Q: The target is a putative bacterial transcriptional regulator: MTCTYDEMYLSDVQKNLGFFFQLLLHNMGLSPMESQNVFLDSIIPAQIENANPDFLCGKSGYELAMLALPHKDLSKVIEEAIQEPFYPQAEYWTGFVLAFCQWKNNIPFDRILKRYSLEHILQNYPLLHEADVTKIEQIIMEKVNEN

The starting design is a 65-residue minibinder: SALAEALRLAREHGLRIRLKNPDDPSPGPAVSYDPDPNEITFSPAPAPPARLLEVVRDVVRALRR

Modelled complex:
Amino acid sequence: MTCTYDEMYLSDVQKNLGFFFQLLLHNMGLSPMESQNVFLDSIIPAQIENANPDFLCGKSGYELAMLALPHKDLSKVIEEAIQEPFYPQAEYWTGFVLAFCQWKNNIPFDRILKRYSLEHILQNYPLLHEADVTKIEQIIMEKVNEN
Amino acid sequence: SALAEALRLAREHGLRIRLKNPDDPSPGPAVSYDPDPNEITFSPAPAPPARLLEVVRDVVRALRR
């Protein structure tokens, strides 16, 4: 099984989805389910799944959020996010982990998230945030591959 | 807000703005203009949105000439 795209892009996609979900979950205050649906209903999952370089490293997490929410003015929320003295770790980590899982297993994002929701990934942060990302990936994929 | 004004003004004048992630490495200036393809790149977290707005205004003035 090959990864979705060359590993040289992985850190960029991890950072992009980290900042994307941090903006939605922390700065906008959307629920995990709302944030998951915004992502899945956008063109972003298919573009990453098809290894489009513009969606791997050509757009930032904030630019992806503007694309996913084209009828909202995100300027104030993004400006507040930029000016924060620290970044929320759990919400960023959640997007970072999701990017790794999809890349490594080369499966659609919706197949992951229907079996292991964004909220479940987020809930692992207190116990697993210092573990290697392959540990949480294995836990997630065990559930995704069940029956 | 300064970011909202910068994005609005750029859109009115066909100027593209690229927003980098706060942690992206950037060896060059935090706000840079590339006339081909008429694009400003903004690296937040070393540069504030007010600096982006200043550069957008300068580019727009130059384009009106």

Where do they meet?

A: The binder's Ser1, Leu3, Phe42, Pro44 and Pro49 meet a target helix bearing Ser75, Ile78, Glu79 and Ile82. Its first strand lies along target Ser60, Glu63 and Met66, and the following loop reaches target Asn16, Phe19 and Tyr62. Every structure and binding effect here is computed, not measured.

Q: Does L19F+D23P make this a weaker binder?

A: Yes, much weaker, by prediction. Binder Phe19 keeps leucine's contacts with target Ser60, Glu63 and Met66, while Pro23 trades target Phe19 for Phe86. The contacts don't explain so large a loss.

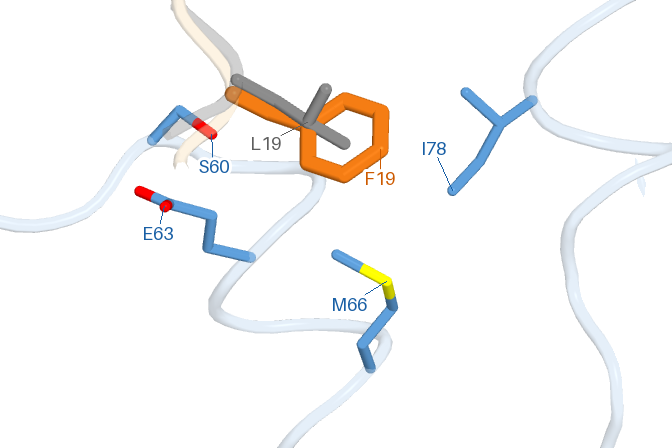
L19F near target Ser60, Glu63 and Met66, with the old side chain gray, the new orange and target residues blue. Only one of the repeated predictions is pictured each time, with dashes for its possible hydrogen bonds; only those that persist from model to model count as bonds in the text.

Q: Does S1T+P44N reduce affinity?

A: Yes, predicted affinity falls sharply, and the mutant has no reliable placement. Ser1 normally hydrogen-bonds to target Glu79, as threonine also could. Polar asparagine may suit target Ile82 less than proline does.

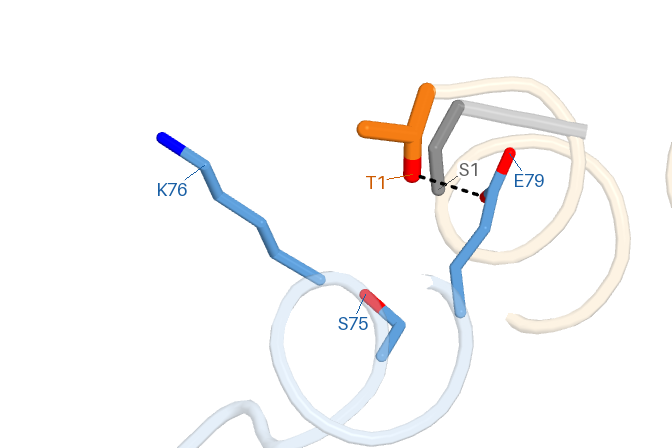
S1T near target Ser75, Lys76 and Glu79.

Q: Would S1G+F42L+P44K make binding worse or better?

A: Far worse in the model, with no trustworthy pose. Glycine lacks the hydroxyl for target Glu79, while a smaller leucine and a charged lysine probably cover target Ile82 poorly.

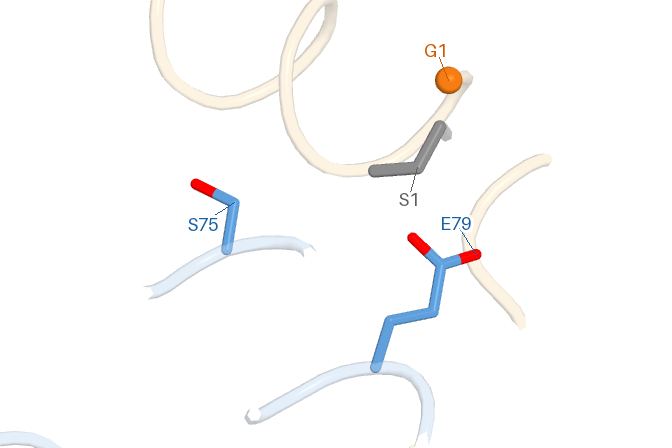
S1G overlaid on the earlier pose, near target Ser75 and Glu79.

Q: How would S1T+L19D change engagement?

A: Predicted engagement weakens greatly, leaving the pose uncertain. Threonine keeps the terminal hydroxyl, but aspartate puts a negative charge on the strand beside target Glu63, where repulsion is plausible.

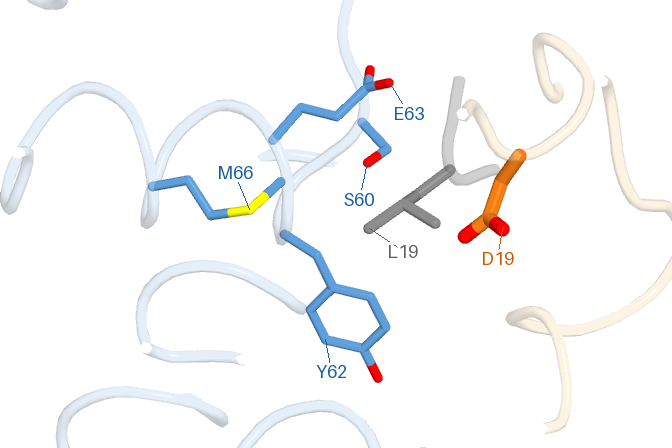
L19D overlaid near target Ser60, Glu63 and Met66.

Q: Does A2L+L19F+F42I weaken the binder?

A: Yes, greatly, in a prediction that settles on no pose. Ala2 only grazes target Glu79, whereas the other replacements reshape side chains resting against target Met66 and Ile82. Their effects can't be separated.

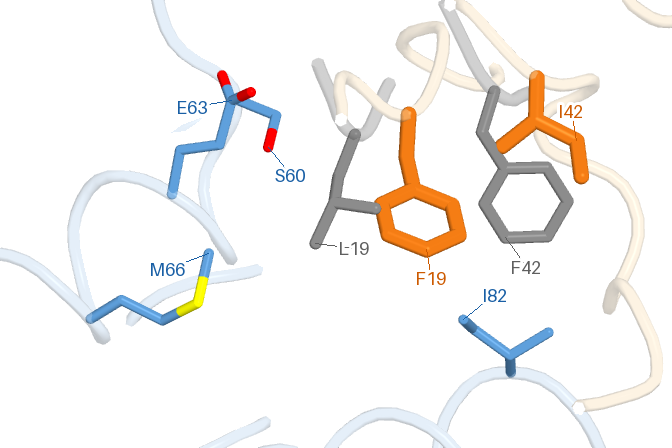
L19F and F42I overlaid near target Glu63, Met66 and Ile82.

Q: Does A2L+A4W+A45Y lower affinity?

A: Yes, steeply, as modelled, and docking becomes unreliable. These alanines brush target Ser75, Glu79 and Ile82, so there may be little room for larger side chains.

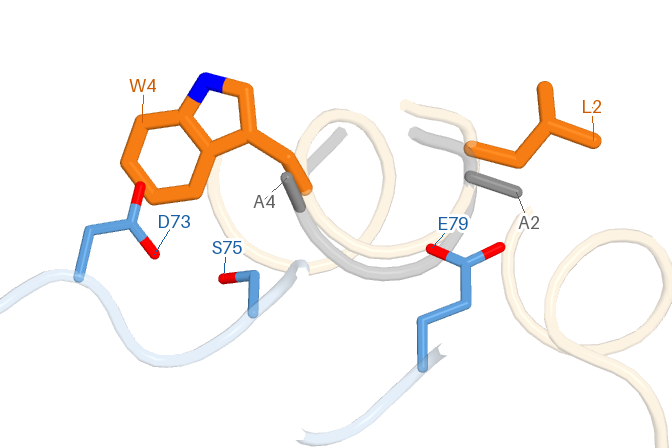
A4W and A2L overlaid near target Asp73, Ser75 and Glu79.

Q: Would N21E+P22F+P44I hurt or help?

A: It is predicted to hurt badly, with no dependable pose. Asn21 hydrogen-bonds to target Asn16 and the Gly61 backbone, and glutamate lacks its side-chain donor. The prolines against target Phe19, Tyr62 and Ile82 also go, perhaps loosening their loops.

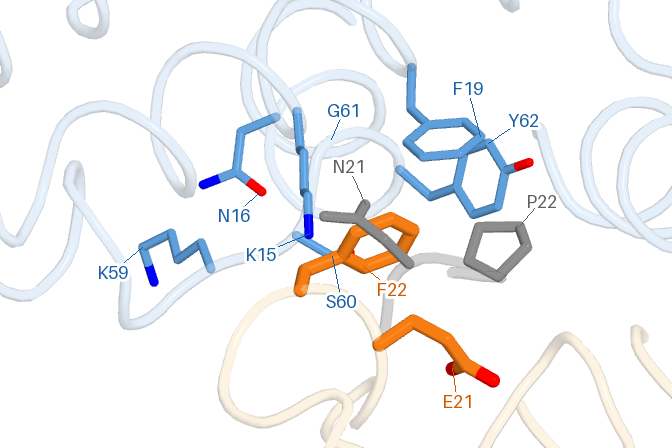
N21E and P22F overlaid near target Asn16, Phe19, Gly61 and Tyr62.

Q: What does L3S+L19F+D23K do to engagement?

A: Computed engagement drops heavily, and placement is unclear. Serine probably cannot fill Leu3's place against target Ser75, Ile78 and Glu79, though the strand also gains bulk and the loop reverses a charge.

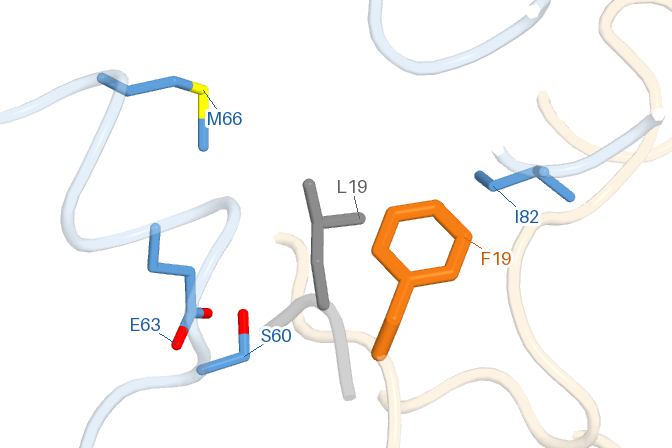
L19F overlaid near target Ser60, Glu63 and Met66.

Q: Is the binder weaker with A4V+R18K+P44I?

A: Yes, far weaker in prediction, with no convincing pose. Arg18 forms a salt bridge with target Glu63 and a hydrogen bond to the Gly58 backbone. Lysine keeps the charge but may not span both, and the branched replacements could crowd the target helix.

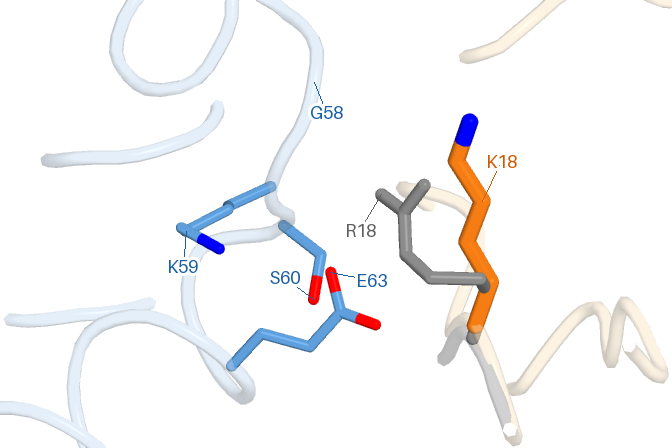
R18K overlaid near target Gly58 and Glu63.

Q: Does R18Y+P22Y reduce affinity?

A: Yes, expected affinity falls a long way, and the pose is unresolved. Tyr18 cannot form the salt bridge with target Glu63, and Tyr22 may overfill proline's place against target Phe19 and Tyr62.

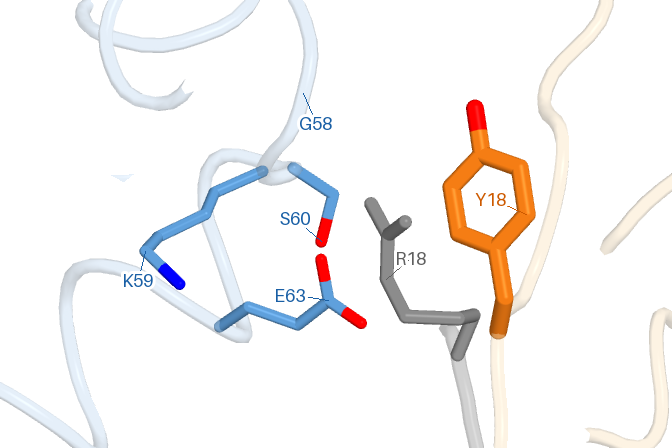
R18Y overlaid near target Gly58 and Glu63.

Q: Would P44L+P48Y leave binding worse or better?

A: Much worse, by prediction, without a credible pose. Pro44 touches target Ile82, while Pro48 has no lasting contact. Leucine is still nonpolar, so lost loop rigidity is a possible cause.

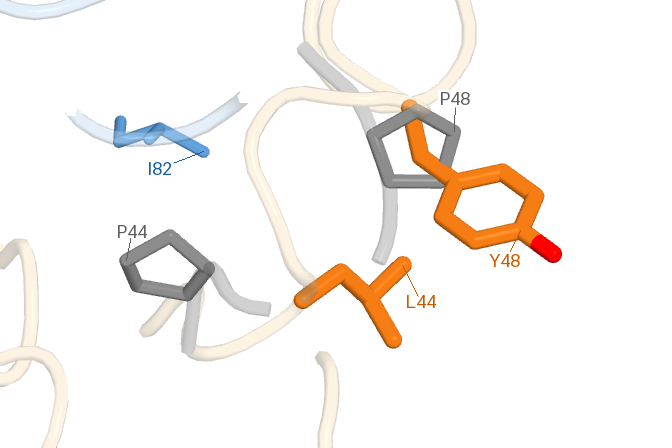
P44L and P48Y overlaid near target Ile82.

Q: How does N21R+P22F affect engagement?

A: Modelled engagement is far weaker, and the binder has no clear position. Long, positive arginine replaces the compact amide bonded to target Asn16 and Gly61, near target Lys15. Phenylalanine may also distort the loop.

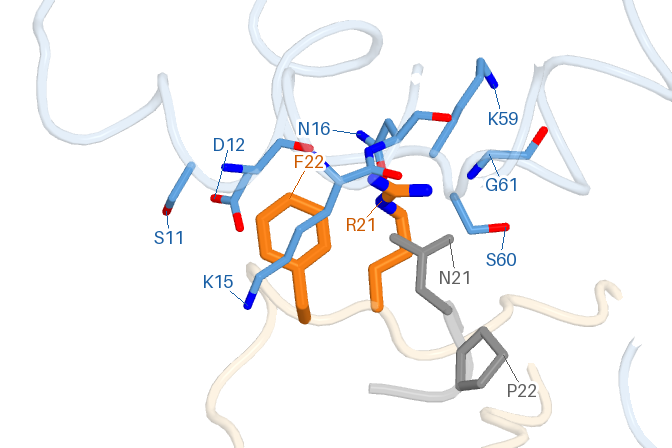
N21R and P22F overlaid near target Lys15, Asn16 and Gly61.

Q: Does L19A+P44E make a weaker binder?

A: Yes, a much weaker one in the model, with its pose in doubt. Alanine likely loses leucine's packing against target Glu63 and Met66, and glutamate brings charge to nonpolar target Ile82.

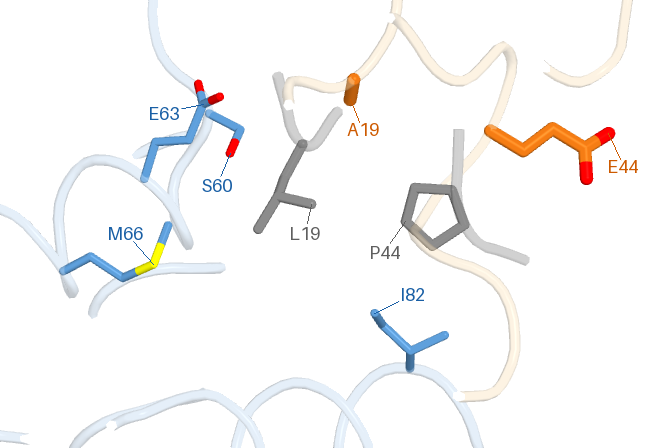
L19A and P44E overlaid near target Glu63, Met66 and Ile82.

Q: Does H13N+L19I reduce affinity?

A: No, it raises predicted affinity, and this mutant replaces the start as the working design. Ile19 keeps the backbone hydrogen bonds to target Ser60 and Glu63, but leans against Tyr62 instead of Glu63 and Met66. Its branched shape may suit the strand. Helix position 13 has no steady target contact either way, though it could contribute indirectly.

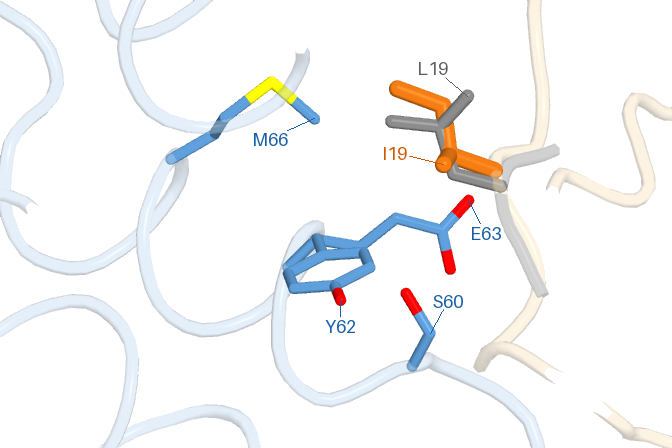
L19I near target Ser60, Tyr62, Glu63 and Met66.

Q: Would K20R+P22M make that design worse or better?

A: Worse, as computed. Loop residue Arg20 grazes target Cys57 and Gly58 as well as lysine's neighbors, Ser60 and Tyr62. Met22 keeps target Phe19 and Tyr62 but trades Pro85 for Ile82. Losing proline's stiffness may outweigh the extra reach.

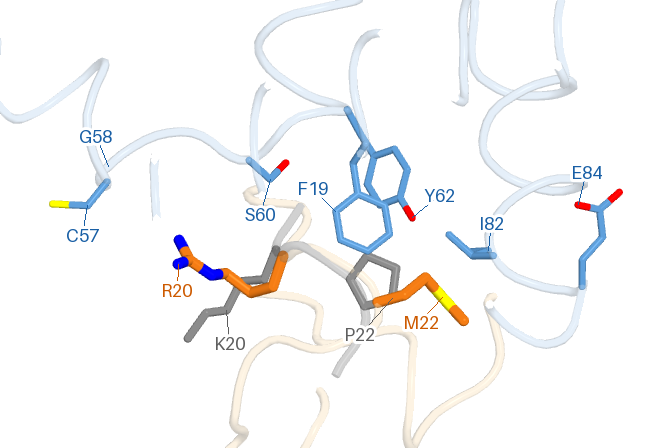
P22M and K20R near target Phe19, Ser60, Tyr62 and Ile82.

Q: How would L3I+R16E+K20L change engagement?

A: It strengthens predicted engagement, and this becomes the working design. Ile3 keeps target Ser75, Ile78 and Glu79 and regains a backbone hydrogen bond to Glu79 present at the start. Binder Glu16 makes no steady contact, and Leu20 only skims target Ser60 and Tyr62. Yet Asn21 now touches target Lys15, and Asp23 and Asp24 form salt bridges with it. Removing positive charge may favor that approach, but no replacement is isolated.

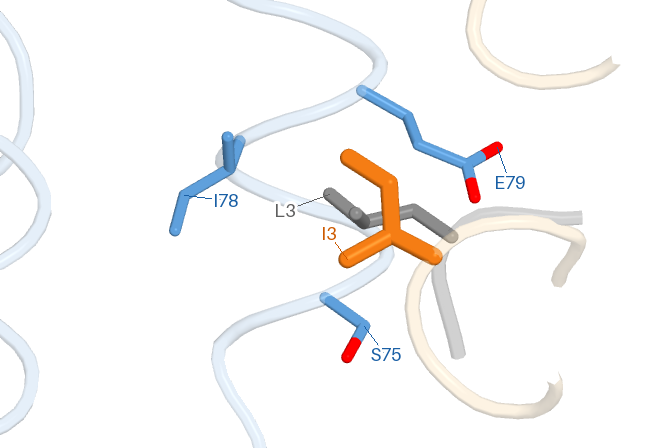
L3I near target Ser75, Ile78 and Glu79.

Q: Does S1M+I19L weaken the binder?

A: Yes, greatly, by prediction. Met1 touches target Glu79 without serine's hydrogen bond, and Leu19 shifts from target Tyr62 back to Met66. Pro49 gains target Gln83, but Asp23 loses its salt bridge to Lys15 and Phe42 leaves Ile82, suggesting the binder sits differently.

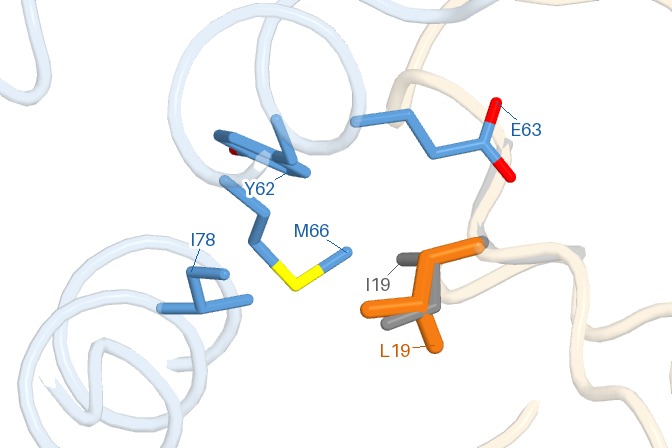
I19L near target Tyr62, Glu63 and Met66.

Q: Does S1M+I3L+F42Y reduce affinity?

A: Yes, it reduces modelled affinity. Leu3 and Tyr42 keep their predecessors' contacts, but Met1 gives up the hydrogen bond to target Glu79, and Asn21 and Asp23 lose their hold on target Lys15. The loss is smaller than with S1M+I19L, hinting that Ile19 matters.

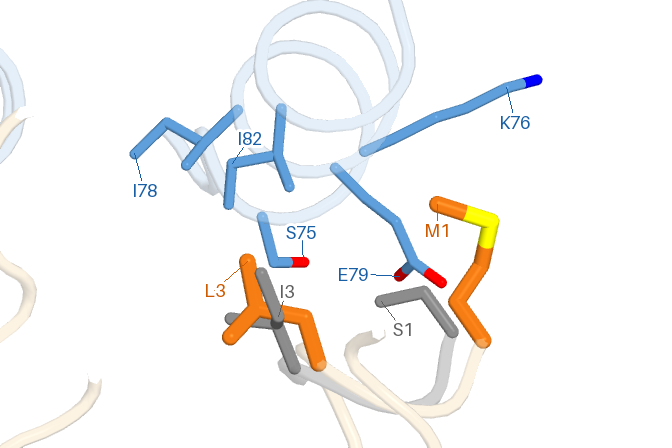
I3L and S1M near target Ser75, Ile78 and Glu79.

Q: Would I3L+L7R+I17V make binding worse or better?

A: Far worse in prediction, with no secure pose. Leucine at position 3 docks in other designs, so suspicion falls on the other replacements. Leu7 and Ile17 only brush target Ser75 and Glu63, and may instead support the binder's fold.

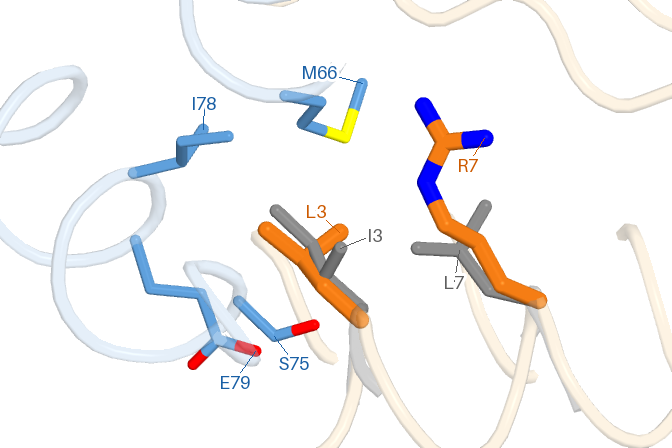
I3L and L7R overlaid near target Met66, Ser75, Ile78 and Glu79.

Q: Which design is best overall?

A: The one carrying L3I+H13N+R16E+L19I+K20L, predicted to bind far better than the start, with a confidently modelled interface: SAIAEALRLARENGLEIRILNPDDPSPGPAVSYDPDPNEITFSPAPAPPARLLEVVRDVVRALRR

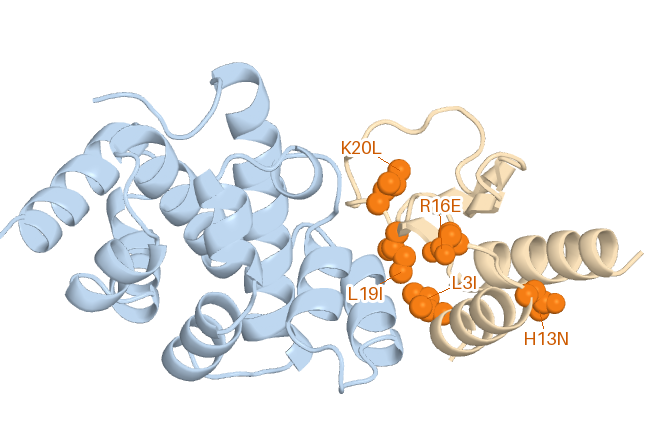
The final complex, with the target pale blue, the binder pale orange and changed side chains as orange spheres.

Q: What does this target want from a binder?

A: Along the target helix, the predictions favor a small hydrogen-bonding Ser1 for Glu79, alanines at 2 and 4, an aliphatic Ile3 against Ile78, and nonpolar Phe42, Pro44 and Pro49 around Ile82. On the binder's strand, they favor positive Arg18 for target Glu63, and branched Ile19 against target Tyr62 with its backbone bonded to Ser60 and Glu63. In the loop, they favor Asn21's amide for target Asn16 and Gly61, compact Pro22 against target Phe19 and Tyr62, and acidic Asp23 and Asp24 for target Lys15.

They disfavor replacing the interface prolines, enlarging the alanines near the target helix, putting charge at binder positions 7, 19 or 44, and using phenylalanine or alanine at 19. Because every mutant combines replacements, these preferences remain inferences.